# Substitutions in a minibinder against a bacterial DUF507 protein

The target was a bacterial DUF507 domain-containing protein.

Target sequence: MRLSEERIEFLSNQIAQTLLNKKLVGYYNRKKKLNNVIAHIMMMDLKMEDKIDEEVVKMIKSIKRDIPEGSSEWVSIFQEKKAEIAKRHNYIY

Starting binder: PSEAERKRAARTLKVWQLLMMAAIKILIAIALAEEDPDAPENPDYEARLKVIFDILKKELGDDNPSYEKAYQKAYNQL

Predicted structure:
């Protein structure tokens, strides 16, 4: 994952605290605190991005030809397949 | 710039793009969860997005012009 869970927790706390302190949101705590909602969304998005990238890389490696990572052909195939796989996951990036 | 420097800049930009798109999802979740009768009748979504952007810029610590592009992309989704 591109950010540590500790960093995500720090960022989510800062965002929630600032939004509440500036009274930019009318969020009140019923069952979930605002910082926990923010952290969950950030973590789920970063984890999904990594999952999708791994799926695309595995698909390219299953091609019988050796396609060097970073080549123009590799990049073109990666982008095409990532769009397909992200759509299957209903993931916007 | 070297190839390694270009790859590092591209990874950093990708993280920023992901977090700015997550910010839009965060704002949607907040809007759906606002049940307080004292909640703003006319929420300032631009100000909410700006808070998120400013905190990310401060903590991820890079004055890269591409971060403004990521912010503008998210802003245009408002």
């Amino acid at each position: 994952m591109r950010l540590s869970e500790e960093r995500i927790e720090f960022l989510s706390n800062q965002i929630a605290q600032t939004l509440l302190n500036k009274k930019l949101v009318g969020y009140y705590n019923r069952k979930k605190k605002l910082n926990n909602v923010i952290a969950h969304i950030m973590m789920m998005d970063l984890k999904m991005e990594d999952k999708i990238d791994e799926e695309v890389v595995k698909m390219i490696k299953s091609i019988k030809r050796d396609i060097p990572e970073g080549s123009s052909e590799w990049v073109s195939i990666f982008q095409e397949k990532k769009a397909e796989i992200a759509k299957r996951h209903n993931y916007i990036y | 710039p070297s190839e390694a420097e270009r790859k590092r800049a591209a990874r950093t930009l990708k993280v920023w793009q992901l977090l700015m798109m997550a910010a839009i999802k965060i704002l949607i979740a907040i809007a759906l969860a606002e049940e307080d009768p004292d909640a703003p009748e006319n929420p300032d979504y631009e100000a909410r997005l700006k808070v998120i952007f400013d905190i990310l810029k401060k903590e991820l610590g890079d004055d890269n012009p591409s971060y403004e592009k990521a912010y503008q992309k998210a802003y245009n989704q408002l």

All structures and changes in binding described here were computational predictions, unconfirmed by measurement.

## 1. Binder positions 12, 18 and 77

The first variant combined Thr12→Asp, Leu18→Phe and Gln77→Glu. It was superior to the starting design by the score and became the incumbent.

In helix 1, Leu18 had lain against the target's Arg2, Leu46 and Glu49. Phe18 kept Arg2 and reached Tyr93, plausible partners for an aromatic ring. The binder shifted, bringing its Met21, Ile26 and Ala29 against target Ile92, Met42 and Ile41, while its Val15 and Leu19 lost contacts and its Lys14 left the like-charged target Lys82. Positions 12 and 77 had no lasting contacts, making Phe18 the likeliest contributor, though it was not tested alone.

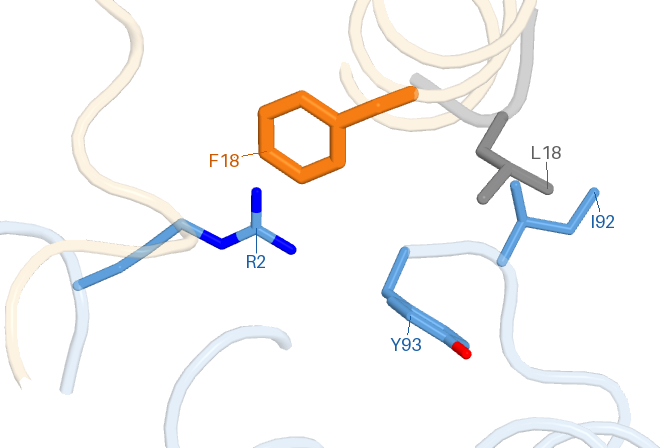
Leu18→Phe near target Arg2, Ile92 and Tyr93, with the old binder overlaid on the new pose, the old side chain gray, the new one orange and target residues blue. In every panel, a dashed line is a polar contact in that particular model; the text follows the consensus of the predictions, so the two can differ.

## 2. Binder positions 22 and 37

Ala22→Gln with Pro37→Glu proved superior by the score, and this variant replaced the incumbent.

Ala22 had no stable contact after the earlier shift, whereas the longer, polar Gln22 hydrogen-bonded to target Asp45. In a loop, Glu37 grazed target Asn29, where proline had made no contact. The binder's Phe18 also gained target Leu46, and its Pro40 gained target Val25. The hydrogen bond offered a plausible explanation, but either substitution could have helped.

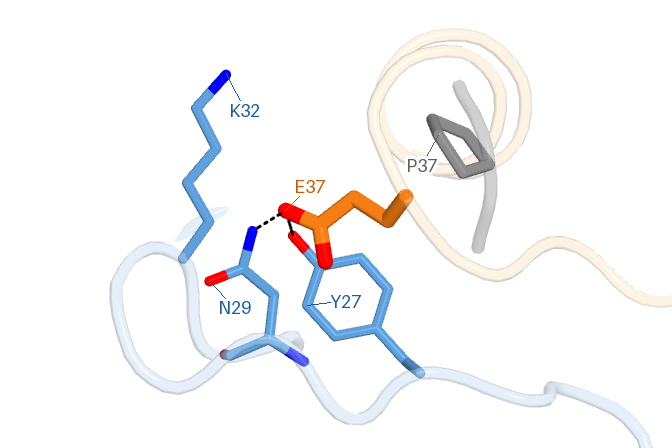
Pro37→Glu near target Tyr27, Asn29 and Lys32, with the old binder overlaid on the new pose.

## 3. Binder positions 51 and 55

Val51→Glu and Ile55→Met gave a variant far inferior by the score, so the incumbent stayed.

In helix 2, Val51 had nestled against target Thr18, Leu19 and Lys22, and Ile55 against Gln14, Ile15 and Thr18. The binder adopted a different pose in which neither replacement held a contact. The cost of burying a carboxylate, or of exchanging a branched side chain for a flexible one, may have been responsible.

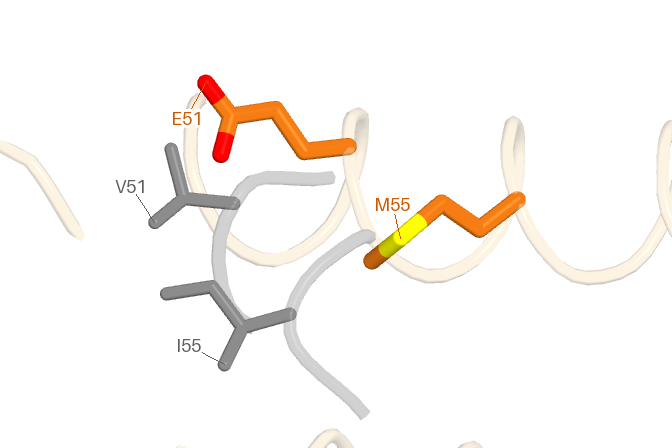
Val51→Glu and Ile55→Met, with the old binder overlaid on the new pose and no target residue near enough to draw.

## 4. Binder positions 14 and 59

With Lys14→Leu and Glu59→Asp, the variant was level with the incumbent by the score and was not adopted.

Leu14 gave up only a glancing contact with target Gln79. Asp59 preserved the backbone hydrogen bond to target Arg7 and the contact with Leu11. The shorter acid lost Phe10 but formed a salt bridge with Arg7, perhaps an even trade.

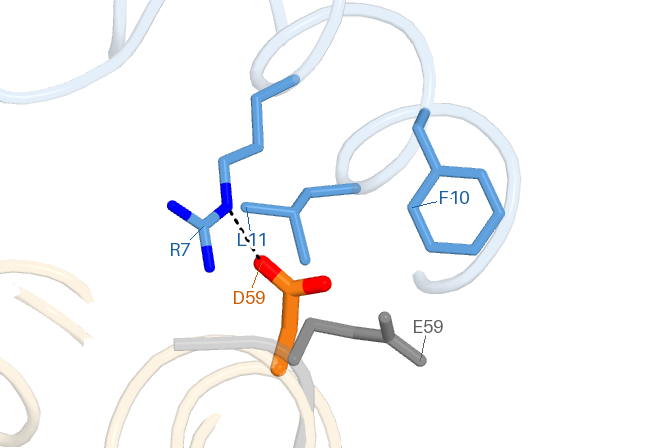
Glu59→Asp beside target Arg7, Phe10 and Leu11.

## 5. Binder positions 55, 63 and 67

The combination of Ile55→Leu, Asp63→Ser and Tyr67→Phe was far inferior by the score and was discarded.

In a shifted pose, Leu55 lost isoleucine's hold on target Gln14, Ile15 and Thr18. Ser63 lost the salt bridge to target Arg7, and Phe67 a marginal contact with Arg2. The binder's Arg48 also stopped resting on target Leu24. Isoleucine's particular shape may have mattered, but so may the missing negative charge.

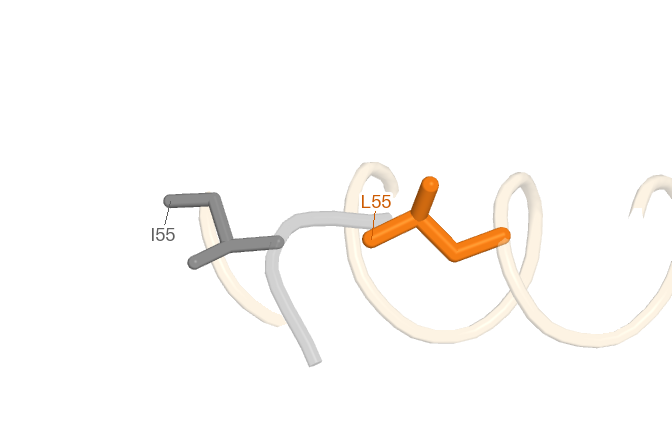
Ile55→Leu, with the old binder overlaid on the new pose and no target residue within drawing range.

## 6. Binder positions 51, 59 and 71

Val51→Gln, Glu59→Trp and Tyr71→Trp made the design far inferior by the score, leaving the incumbent in place.

No reliable pose emerged, so the new contacts were unknown. Glu59 had lain against target Phe10 and Leu11, and Tyr71, in helix 3, against Phe78. Either tryptophan might have crowded its site. Position 51 had also turned polar again, consistent with a preference for a nonpolar side chain beside target Leu19.

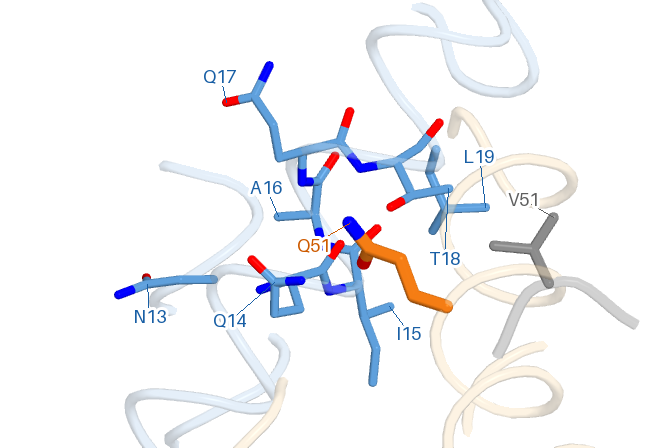
Val51→Gln overlaid on the incumbent's pose, near target Gln14, Ile15, Thr18 and Leu19.

## 7. Binder positions 18 and 21

A variant carrying Phe18→Thr and Met21→Ile was far inferior by the score and was dropped.

It could not be placed confidently on the target. Phe18 had covered target Arg2 and Leu46, and Met21 had met Ile92 and Tyr93. Both replacements had less reach and were β-branched, a shape less favorable in helices, so either could have unsettled this part of helix 1.

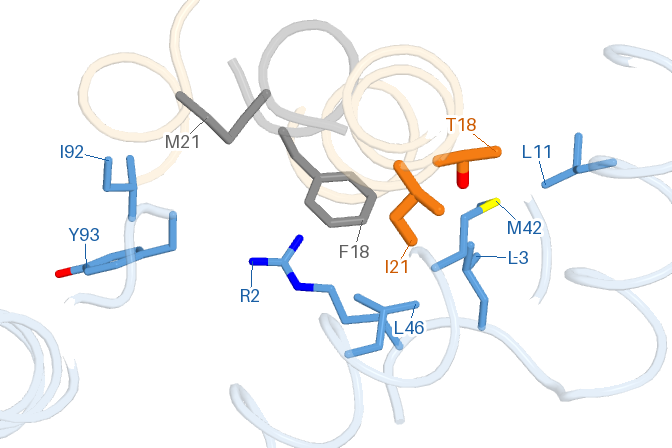
Phe18→Thr and Met21→Ile overlaid on the incumbent's pose, near target Arg2, Leu46, Ile92 and Tyr93.

## 8. Binder positions 18, 48 and 73

Phe18→Leu, Arg48→Ile and Lys73→Ile were together inferior by the score, and the incumbent remained.

Leu18 held neither of phenylalanine's contacts, and the binder's Gln22 lost its hydrogen bond to target Asp45. Ile48 still touched target Leu19 and Leu24, but lost Val25 and arginine's hydrogen bond to the Leu24 backbone, which a hydrocarbon side chain cannot supply. Position 73 stayed out of contact, so the cost probably arose at 18, 48 or both.

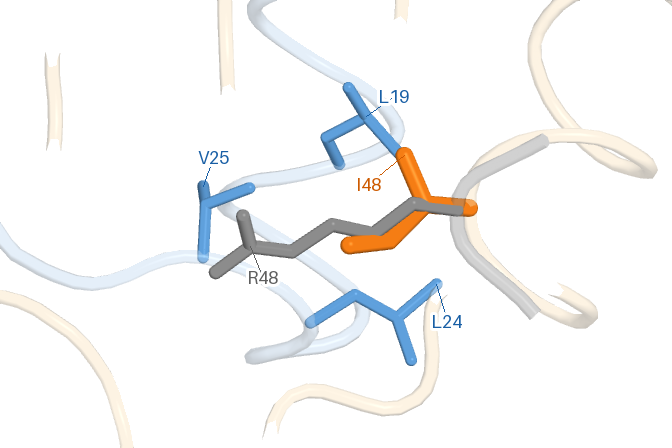
Arg48→Ile beside target Leu19, Leu24 and Val25.

## 9. Binder positions 21 and 33

By the score, Met21→Ile with Ala33→Leu was comparable to the incumbent, which was retained.

Ile21 kept both target Ile92 and Tyr93, suggesting that threonine had been the greater problem in variant 7. The larger Leu33 kept target Val37 and added Lys33. The binder's Glu37 formed a salt bridge with that lysine and its Lys25 settled against target Ile92, while its Pro40 left target Val25. The added contacts brought no net benefit.

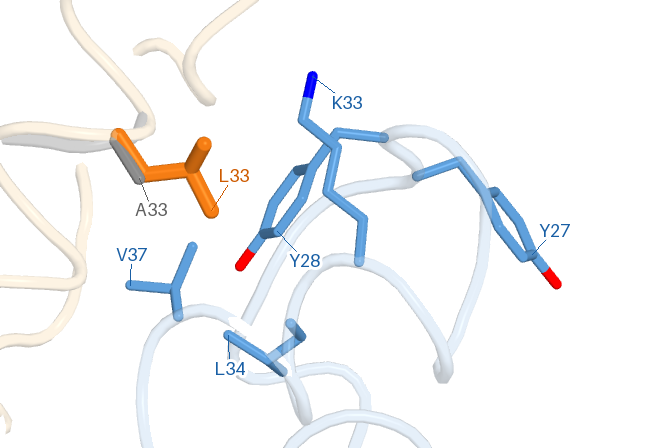
Ala33→Leu among target Tyr27, Tyr28, Lys33, Leu34 and Val37.

## 10. Binder positions 47, 71 and 73

Introducing Ala47→Gly, Tyr71→Asp and Lys73→Gln left the variant far inferior by the score, and it was set aside.

No dependable pose was found. Glycine removed the methyl group that had touched target Leu24 and may have loosened helix 2. Aspartate put a charge in place of the ring that had met target Phe78. Lys73 had made no lasting contact, so the other two substitutions were the stronger suspects.

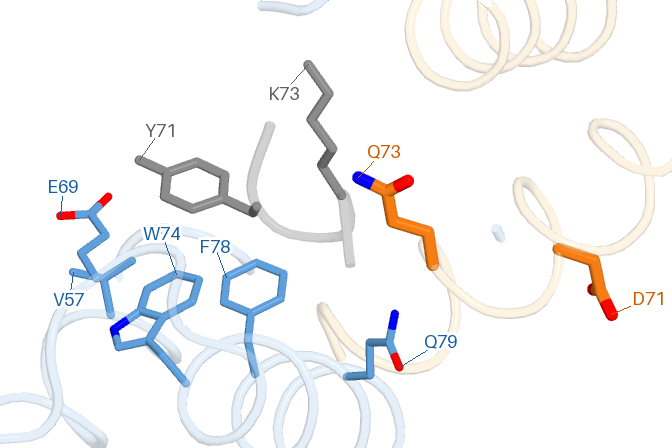
Tyr71→Asp and Lys73→Gln overlaid on the incumbent's pose, near target Glu69, Trp74 and Phe78.

## 11. Binder positions 26 and 30

Ile26→Phe paired with Ile30→Arg was far inferior by the score and was not carried forward.

The binder's position on the target became uncertain. These two helix 1 isoleucines had covered a hydrophobic patch, Ile26 meeting target Ile38 and Met42, and Ile30 meeting Leu34 and Ile38. A rigid ring may have been too bulky there, and arginine's charge was probably ill suited to such nonpolar neighbors.

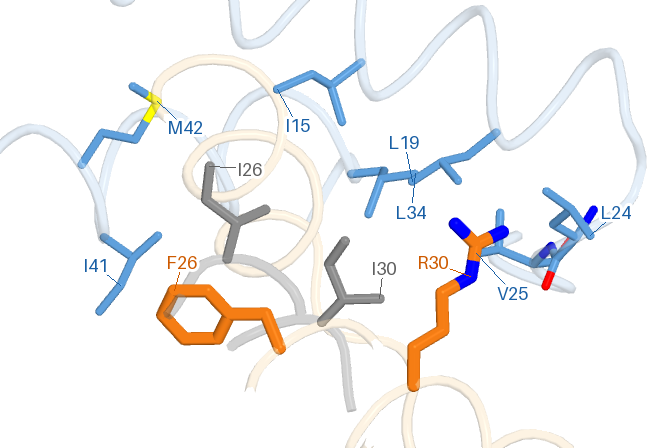
Ile26→Phe and Ile30→Arg overlaid on the incumbent's pose, near target Val25, Leu34, Ile41 and Met42.

## 12. Binder positions 18, 34 and 76

The variant with Phe18→Met, Glu34→Asp and Asn76→Asp came out far inferior by the score, so the incumbent stood.

The pose moved, and Met18 held neither target Arg2 nor Leu46. Asp34 lost a faint contact with target Val25 and Gly26, while position 76 remained uninvolved. The binder's Gln22 again parted from target Asp45, and its Pro40 from target Val25. Losing the ring may have let helix 1 slip, although that substitution was not isolated.

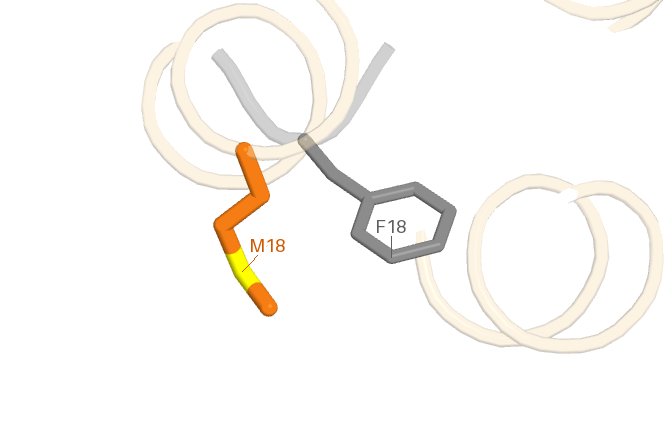
Phe18→Met, with the old binder overlaid on the new pose and no target residue close enough to show.

## 13. Binder positions 18, 29 and 59

Phe18→Lys, Ala29→Pro and Glu59→Tyr yielded a variant on a par with the incumbent by the score, and it was not kept.

Lys18 only brushed target Glu49 and Tyr93. Pro29 maintained the contact with target Ile41, despite proline's tendency to disrupt helices. Tyr59 retained target Phe10, Leu11 and the backbone hydrogen bond to Arg7. As the pose shifted, the binder's Ile30 and Glu34 gained target Tyr27, while its Ala33 and Leu56 lost target Val37 and Leu11. Phe18 was therefore dispensable in this combination, perhaps because the new contacts compensated.

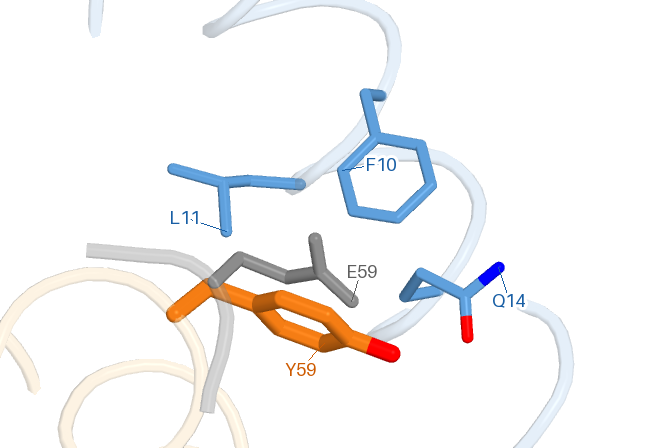
Glu59→Tyr beside target Phe10, Leu11 and Gln14.

## 14. Binder positions 25 and 56

Lys25→Arg and Leu56→Val were jointly far inferior by the score and were both abandoned.

Arg25 preserved the salt bridge to target Asp45 and touched Ile41, but lost lysine's packing against Asp45 and its hydrogen bond to the Ile92 backbone. The shorter Val56 scarcely reached target Leu11. The pose shifted, separating the binder's Ile30 and Ala33 from target Ile38 and Val37, although its Glu59 gained a salt bridge to target Arg7. Conserving charge and hydrophobicity apparently could not make up for altered shape.

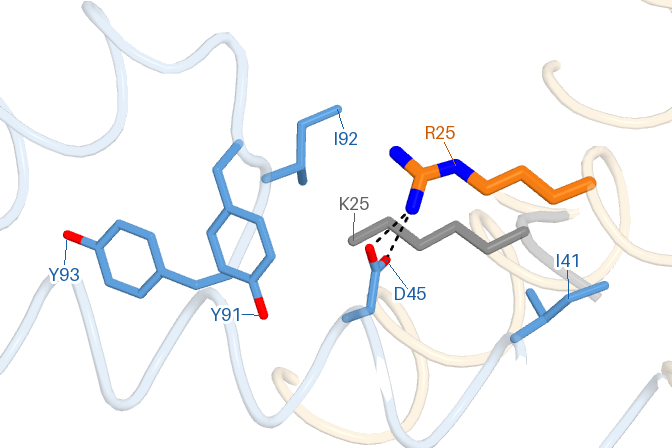
Lys25→Arg near target Ile41, Asp45, Tyr91, Ile92 and Tyr93.

## 15. Binder positions 37 and 74

Glu37→Ile plus Ala74→Phe roughly matched the incumbent by the score and did not displace it.

Both positions lay in loops. Ile37 traded a light touch on target Asn29 for packing against Tyr28, and Phe74 reached target Phe78, which alanine had not. The binder's Pro40 lost target Val25. Hydrophobic contacts from these possibly mobile regions seemed to add little overall.

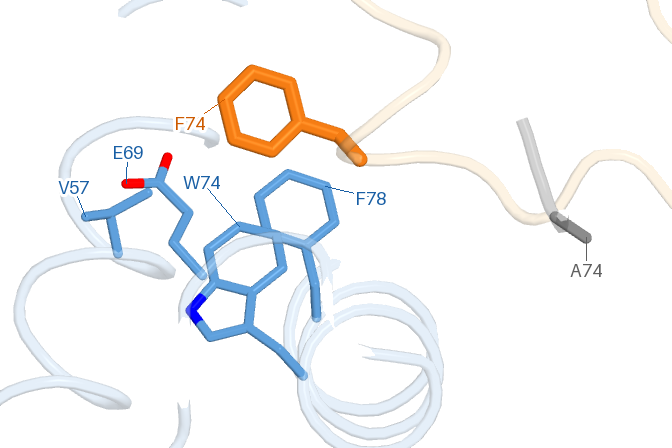
Ala74→Phe near target Val57, Glu69, Trp74 and Phe78, with the old binder overlaid on the new pose.

## 16. Binder positions 17 and 18

Gln17→Leu with Phe18→Leu was inferior by the score, and the incumbent was kept.

Position 17 made no lasting contact in either form. Leu18 lay against target Ile92 and Tyr93 instead of Arg2 and Leu46. The binder's Gln22 lost its hydrogen bond to target Asp45, while its Lys25 lost both its packing on Asp45 and its bond to the target's Ile92 backbone. As in variant 8, leucine at 18 coincided with disruption of these nearby polar contacts, suggesting an indirect cost.

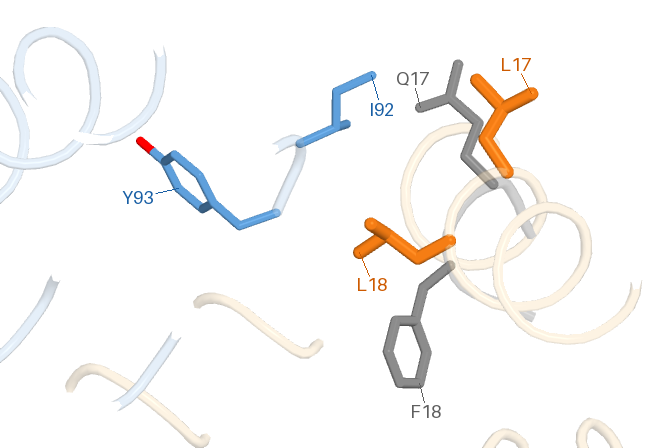
Gln17→Leu and Phe18→Leu near target Ile92 and Tyr93, with the old binder overlaid on the new pose.

## 17. Binder positions 71 and 76

Tyr71→Phe and Asn76→Asp left the design about equal to the incumbent by the score, and neither was adopted.

Phe71 no longer held tyrosine's contact with target Phe78, and position 76 still had no partner. The Phe78 contact thus seemed dispensable. If position 71 had contributed to the setbacks in variants 6 and 10, loss of that contact alone probably did not explain them.

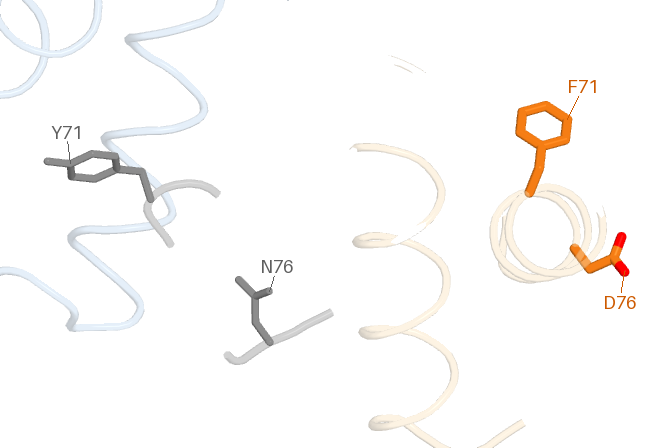
Tyr71→Phe and Asn76→Asp, with the old binder overlaid on the new pose and no target residue near enough to draw.

## The final design and the target's preferences

The best design was variant 2, carrying Thr12→Asp, Leu18→Phe, Ala22→Gln, Pro37→Glu and Gln77→Glu. It was far superior to the starting design by the score, and its interface was predicted with confidence.

Final binder: PSEAERKRAARDLKVWQFLMMQAIKILIAIALAEEDEDAPENPDYEARLKVIFDILKKELGDDNPSYEKAYQKAYNEL

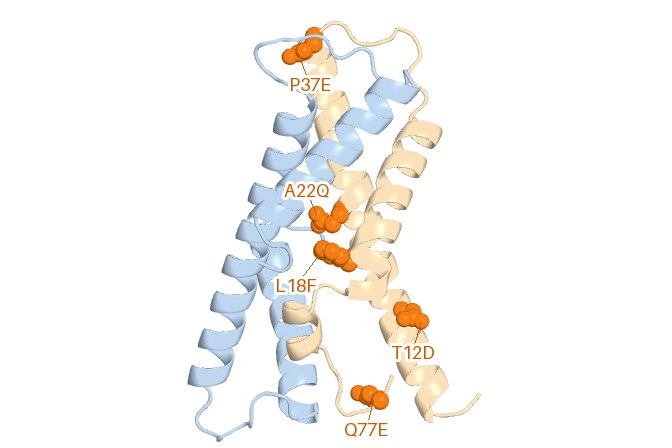
The final complex, with the target pale blue, the binder pale orange and side chains differing from the start shown as orange spheres.

On binder helix 1, the predictions favored the aliphatic Ile26 and Ile30 over target Leu34, Ile38 and Met42, with Gln22 and Lys25 as polar partners for target Asp45. Phenylalanine was the best-supported choice at 18, against target Arg2 and Leu46, although lysine was tolerated in one combination. Methionine or isoleucine served at 21, against target Ile92 and Tyr93.

On helix 2, they favored the nonpolar Ala47, Val51, Ile55 and Leu56 along the target surface from Leu11 to Leu24. Arg48 supplied a hydrogen bond to the target's Leu24 backbone, and Asp63 a salt bridge to target Arg7. Position 59 accepted glutamate, aspartate or tyrosine, each preserving its backbone hydrogen bond.

Because substitutions came in groups, the warnings applied to combinations. The predictions disfavored those with polar residues at 51, added bulk and charge at 26 and 30, glycine at 47 with aspartate at 71, or leucine, methionine or threonine at 18. Even conservative exchanges at 25, 55 and 56 accompanied large losses, while extra loop packing brought no predicted gain in binding.